The starting design is a 74-residue helical minibinder modelled against a bacterial response regulatory domain-containing protein. Its first and third helices lie against the target, and a loop after the first helix reaches a neighbouring patch.

Target sequence: MLKLIHVEDDADIREIAKMSLDLAGDFEVVQCDCGEDALEKVQDYTPDVILLDMMMPGMTGRQTLEEMRKLPHLADVPAIFMTARAQHAEIEELRNVGAADVISKPFDPMSLADQIKNAIRK

Starting design: MSERRRRLREALREGFEEYMRRVRERGLEEFAGKPLDSPRAKADPERAGIVKREFRRMAEKVARRFEEIEEEFR

Modelled complex:
Amino acid sequence: MLKLIHVEDDADIREIAKMSLDLAGDFEVVQCDCGEDALEKVQDYTPDVILLDMMMPGMTGRQTLEEMRKLPHLADVPAIFMTARAQHAEIEELRNVGAADVISKPFDPMSLADQIKNAIRK
Amino acid sequence: MSERRRRLREALREGFEEYMRRVRERGLEEFAGKPLDSPRAKADPERAGIVKREFRRMAEKVARRFEEIEEEFR
């Protein structure tokens, strides 16, 4: 059972993602609706994988990951961005801040769990 | 895999396939991965909004189907 923190401001996307990941049975899912809440949560919690929406009001997914990486216990935790935008320069920049992979939105709920597992196995 | 899990998974698949079909019928496939936050969505908020509403419709329908299926297995 992998501990996953999912940071996503859209309630409909959170609901579909949680249903998808719960049905896969491989994940213990914690969801946050903003980067600030996620940063508070991870002070005392070490996920096995971080799933971040790229575009959120306030703190973006990129900013959230940058702050999380300042915490030593999160330094090596794989992070995956969910984004509607996938141009080369943006993907490369996300990898430069330590993202393991990028998933397009809206994700296919029948593939999400496998995409995450594939991304974290190197 | 339990019968319950199989039924729930089937309901999720059917909901997503209907969402994609409805998006395709409107010629909005290019917005399907980008309904809210992309530069394309910002340049065409009316079309992005249509796809966002279809995603919400899918989420609501799937949630209702999950409730119905859970009742059968209580």

On binder helix 1, R5, L8, R9, L12, R13 and F16 cover target S20, L23 and the loop from D108 to M110. On binder helix 3, F55, R56, M58, A59, V62 and F66 follow the target helix from D12 to L23, with R56 forming a salt bridge to D12. Between these helices, binder A32, D37 and P39 touch target P106, M55 and R85, respectively.

All structures and binding changes described here are computed predictions, and none has been checked by experiment. Each design is made from, and compared with, the working design, meaning the best one so far.

The first design combines F16L and F66L, and predicted binding is greatly reduced. In the start, binder F16 rests on target D108 and P109, and binder F66 on target M19 and L23. Leucine keeps both sites hydrophobic but lacks the broad face of a ring. The variant has no reliable modelled pose, and the effects of the two swaps cannot be separated.

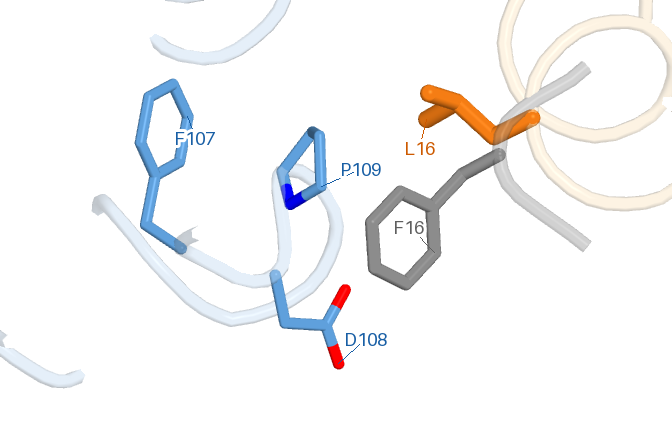
F16L beside target F107, D108 and P109, with the old side chain in gray, the new one in orange and target residues in blue. The close-ups each come from a single predicted structure, whose polar contacts are dashed; the description keeps to bonds found in a majority of the models.

L8E with F55E is predicted to destabilize the complex severely. Binder L8 originally touches target L23, while binder F55 lies across target D12, I13, I16 and P106. The variant cannot be placed with confidence. Both swaps bring negative charge to largely nonpolar contacts, where shedding water from a carboxylate is probably costly.

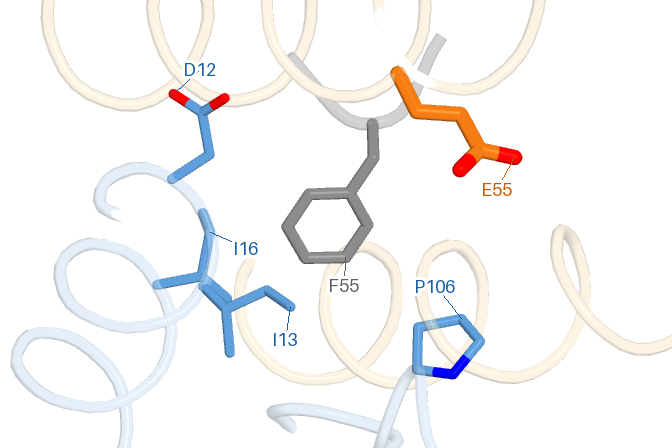
F55E laid onto the earlier design's pose, with target D12, I13, I16 and P106.

F16R alone gives a far poorer predicted binder. A flexible, charged chain replaces the ring that sat on target D108 and P109, and no dependable pose results. Although arginine could in principle pair with D108, the outcome suggests that ring packing against the proline matters more.

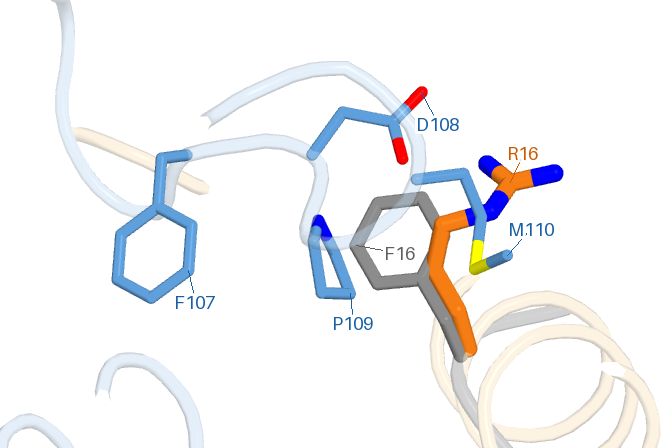
F16R superimposed on the earlier design's pose, next to target F107, D108, P109 and M110.

K34L, in the binder loop, is predicted to stabilize the complex greatly. The lysine only grazes target A84, K105 and P106, and the leucine only grazes A84. Elsewhere, binder P35 gains contact with target M55, and binder L12 loses target L23. Removing a positive charge near target K105 may help, as may a resettled loop, but such light contacts do not fully explain the size of the gain. K34L is carried forward in the working design.

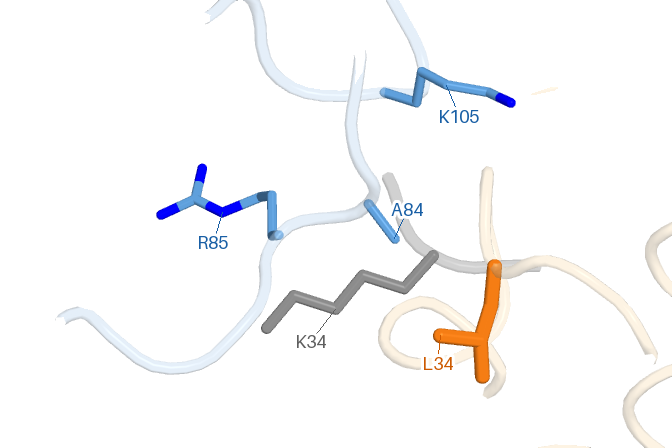
K34L with target A84, R85 and K105.

At the adjacent position, G33A is predicted to be harmful. The glycine skims target A84, K105 and P106, whereas alanine presses against A84 and K105, so closer contact is not necessarily better. The loop may need a backbone shape that glycine adopts more easily, or the methyl group may crowd the site.

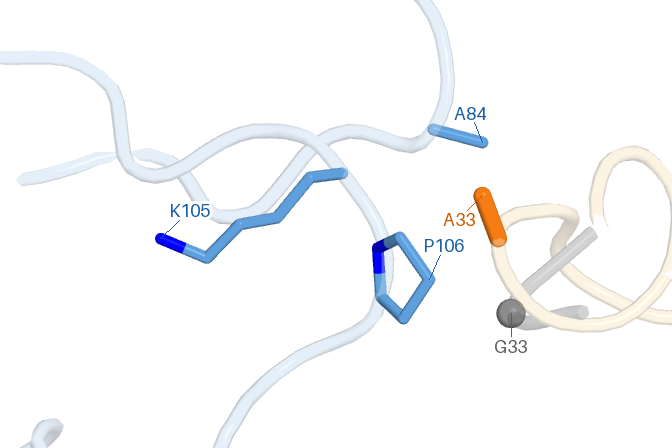
G33A near target A84, K105 and P106.

With F66Y, predicted binding is sharply reduced. Either ring contacts target M19 and L23, while binder L12 regains target L23 and binder R9 loses the contact it has there in the working design. These small shifts do not account for the drop. One possibility is that the added hydroxyl is poorly accommodated in nonpolar surroundings.

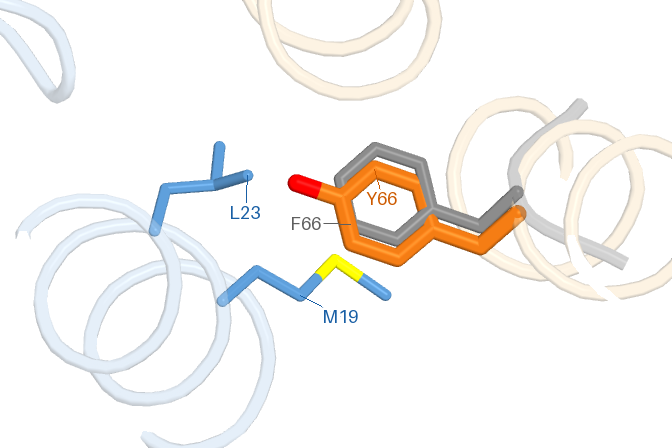
F66Y against target M19 and L23.

D37S together with F55Y yields a better predicted binder. Binder Y55 covers target D12, I13 and I16, as the phenylalanine does in the working design. Binder D37 brushes target M55 and P57, the serine only M55, and binder L12 gains target M19. Tyrosine plausibly suits a site where isoleucines meet an acidic edge, though either swap could be responsible. Both join K34L in the working design.

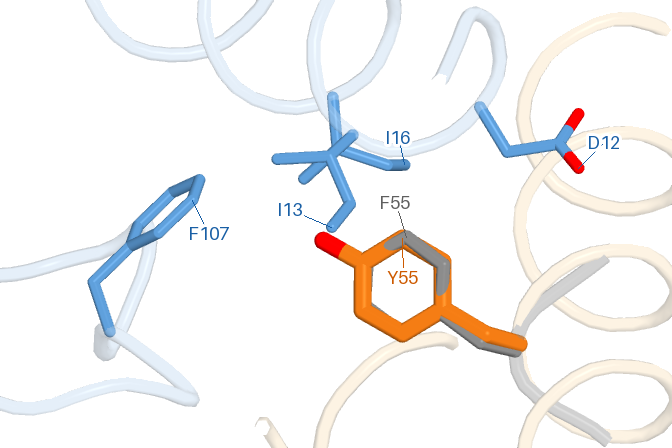
F55Y among target D12, I13, I16 and F107.

The pair R9Y and L12K is predicted to be very harmful. Binder R9 touches target L23, and binder L12 nestles among target I16, M19, S20, P109 and M110. No trustworthy pose emerges after the swaps. Burying a lysine in that mostly hydrophobic hollow is a likely cause, although R9Y may contribute.

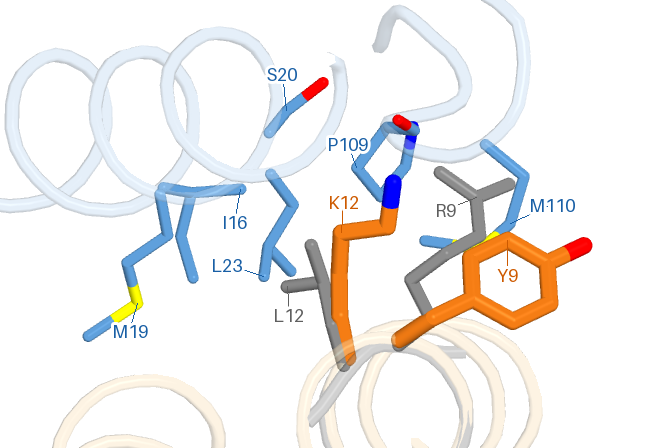
L12K and R9Y laid onto the earlier design's pose, with target I16, M19, S20, L23, P109 and M110.

Combining L8W and M58V is predicted to destabilize the complex strongly. Beforehand, binder L8 meets target L23 and binder M58 meets target I16; afterwards, the binder's placement is uncertain. Tryptophan may be too bulky, while the shorter, branched valine may fail to reach I16 and is less suited to a helix.

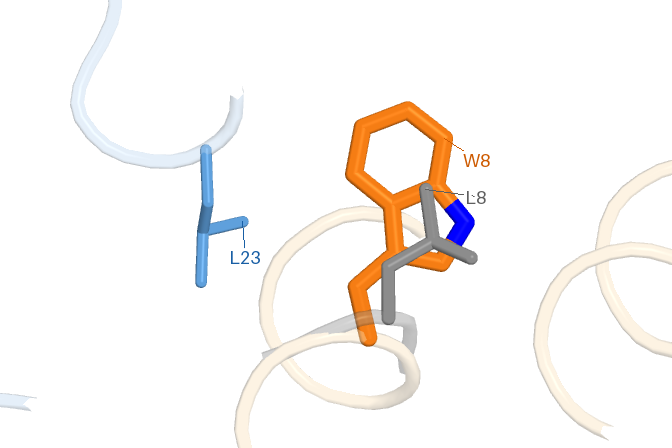
L8W beside target L23.

R5L with P35V leaves predicted binding essentially unchanged. Leucine still touches target L23 but gives up the arginine's hydrogen bond to its backbone. Valine keeps the proline's contact with target M55 and adds A84. Binder L34 and S37 settle onto target I13 and M55, respectively, while binder L12 loses target M19. The gains and losses may offset each other, and neither swap is kept.

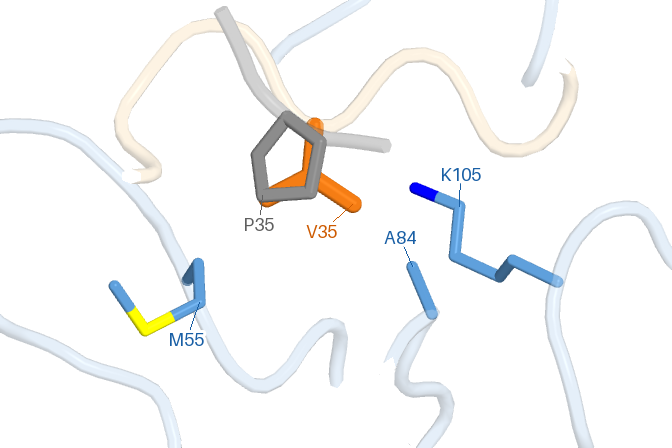
P35V with target M55, A84 and K105.

R5Y on its own is predicted to be harmless. Tyrosine retains the packing against target L23 without the backbone hydrogen bond, and binder L12 again loses target M19. That hydrogen bond therefore appears dispensable, at least when another large side chain covers L23. The working design keeps R5.

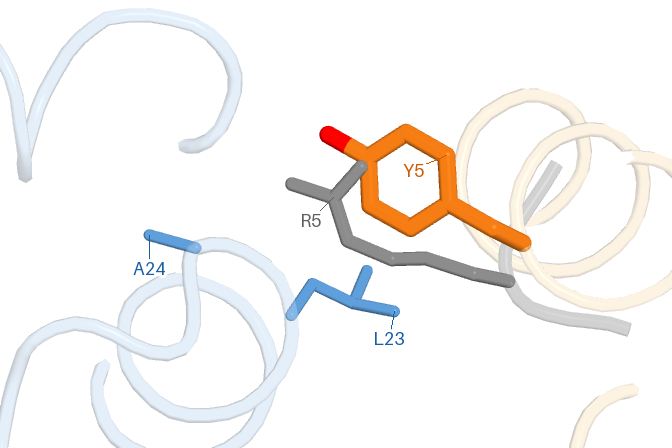
R5Y next to target L23 and A24.

A design carrying A59R and A63E is about as good a predicted binder as the working design. Binder R59 keeps the alanine's contacts with target D12 and I16, reaches E15 and forms a salt bridge with D12. Binder E63 lies on target M19, which the alanine hardly reached. Meanwhile, binder R5 loses its packing on target L23, and binder F16 on target F107. The new contacts bring no net advantage, and the swaps are set aside.

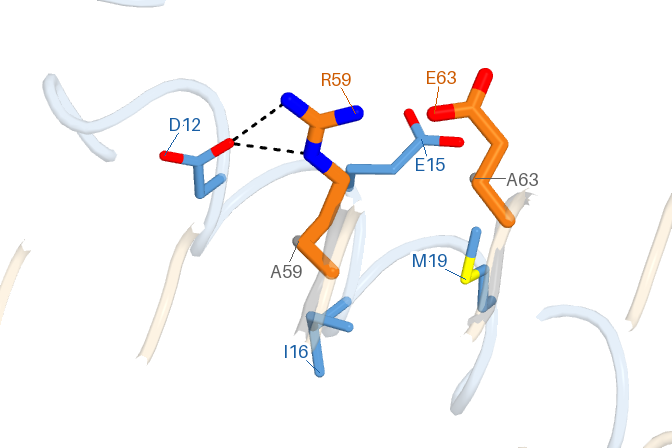
A59R and A63E along target D12, E15, I16 and M19.

When R13M is paired with Y55E, predicted binding is reduced. Methionine preserves the arginine's contact with target M110. Glutamate keeps target I13 but loses the ring's packing on D12 and I16, and it sits near the like charge of target D10. Binder V62 gains target I16, and binder L12 loses target M19. Lost packing and repulsion make Y55E the likelier cause, though it is not tested alone.

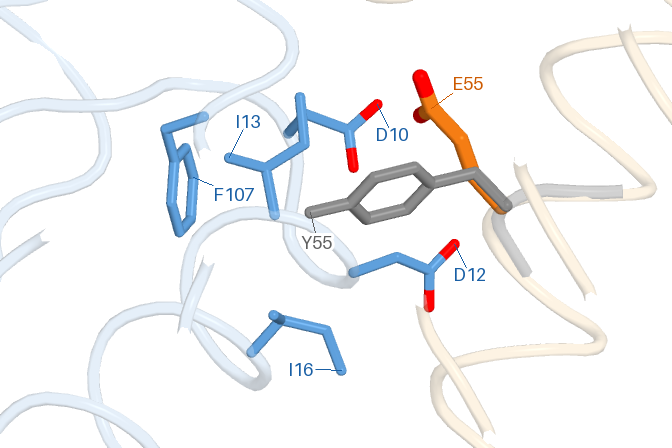
Y55E with target D10, D12, I13, I16 and F107.

R56H is predicted to be harmless. Histidine stays against target D12, replacing the arginine's salt bridge with a hydrogen bond. A polar partner seems sufficient for this aspartate, but with nothing gained the working design retains R56.

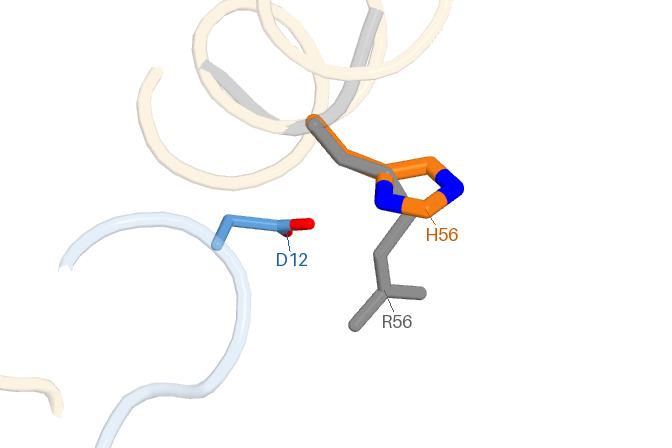
R56H facing target D12.

For A59R alone, predicted binding is about the same. The arginine maintains the alanine's packing on target D12 and I16, extends to E15 and forms salt bridges with both acids, while binder F16 loses target F107. Surface salt bridges often barely repay the cost of displacing water and ordering a long side chain, which may apply here. The swap is not adopted.

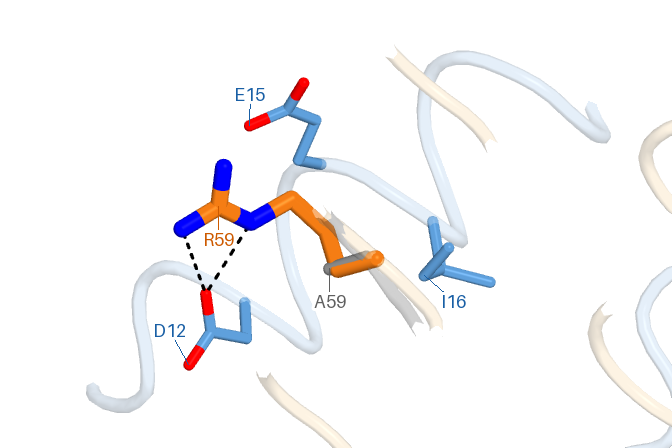
A59R beside target D12, E15 and I16.

L12Y produces a much poorer predicted binder. The leucine fits between I16, M19 and S20 on the target helix and P109 and M110 on the target loop, and with tyrosine no convincing pose is found. Taken with the design containing L12K, this suggests a space suited to a medium-sized nonpolar side chain, with little tolerance for bulk or polarity.

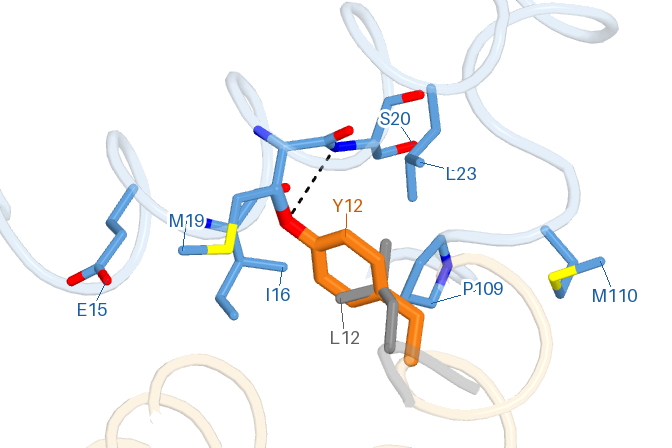
L12Y surrounded by target E15, I16, M19, S20, L23, P109 and M110.

F66M has little effect on predicted binding. Methionine holds the ring's contact with target M19 but lets go of L23. Set beside F66Y, this implies that nonpolar character matters more here than an aromatic ring. The earlier loss with F66L may thus owe much to the accompanying F16L. The working design keeps F66.

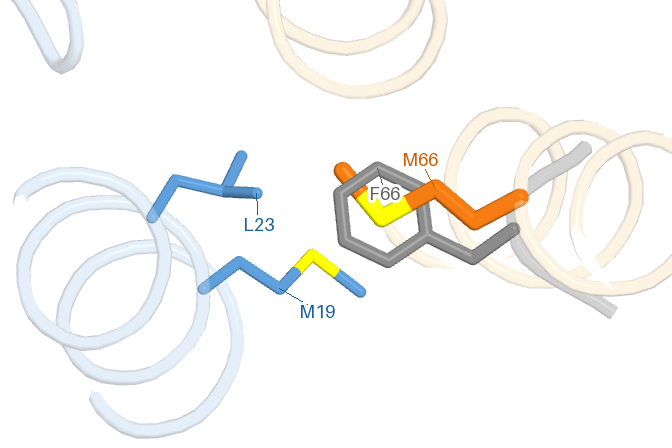
F66M with target M19 and L23.

S38D is predicted to be neutral. The serine only brushes target M55, and the aspartate only brushes M55 and R85, forming no salt bridge. Binder R40 comes near the like charge of target R85, and binder F16 loses target F107. The position appears peripheral, and the swap is not kept.

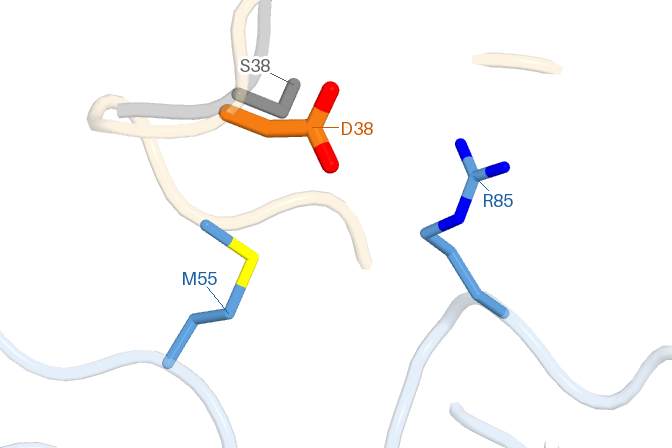
S38D near target M55 and R85.

R13P with F66A is predicted to destabilize the complex severely. Binder R13 normally leans on target M110, and binder F66 on target M19 and L23, but the variant has no well-defined pose. Proline probably disrupts helix 1, and alanine removes most of a hydrophobic side chain from helix 3. Either could account for the loss.

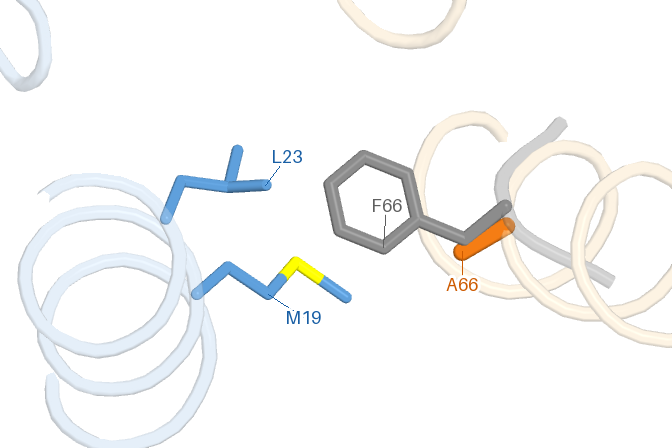
F66A superimposed on the earlier design's pose, with target M19 and L23.

The best design overall carries K34L, D37S and F55Y. It is a far better predicted binder than the start, and its interface is modelled with confidence.

Final design: MSERRRRLREALREGFEEYMRRVRERGLEEFAGLPLSSPRAKADPERAGIVKREYRRMAEKVARRFEEIEEEFR

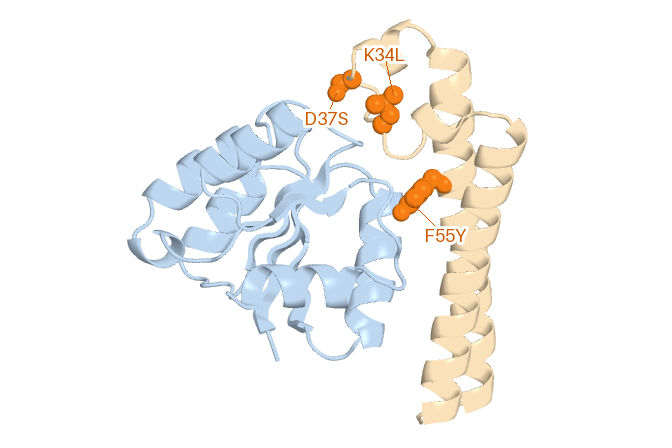
The whole final complex, with the target in pale blue, the binder in pale orange and the side chains of K34L, D37S and F55Y as orange spheres.

The predictions favor a binder that covers the hydrophobic surface formed by target I13, I16, M19 and L23 and the target loop from P106 to M110. On binder helix 1, the clearest preferences are leucine at position 12, between the target's helix and loop, and phenylalanine at 16, against target P109. On binder helix 3, they favor an aromatic ring at 55 and a sizeable nonpolar side chain, phenylalanine or methionine, at 66. Binder L8 and M58 are sensible to retain, although their evidence, like that for position 55, comes only from paired swaps. In the binder loop, leucine is strongly preferred to lysine at 34, and glycine is preferred to alanine at 33.

At the target's acidic edge, binder K52 and R56 pair with target D10 and D12, but extra salt bridges from binder position 59 bring no predicted benefit, and binder positions 5, 38 and 56 tolerate the swaps tried. The predictions argue against charge in the hydrophobic contacts, tyrosine at binder position 12 or 66, and probably also an acid at binder position 55 or a proline within helix 1.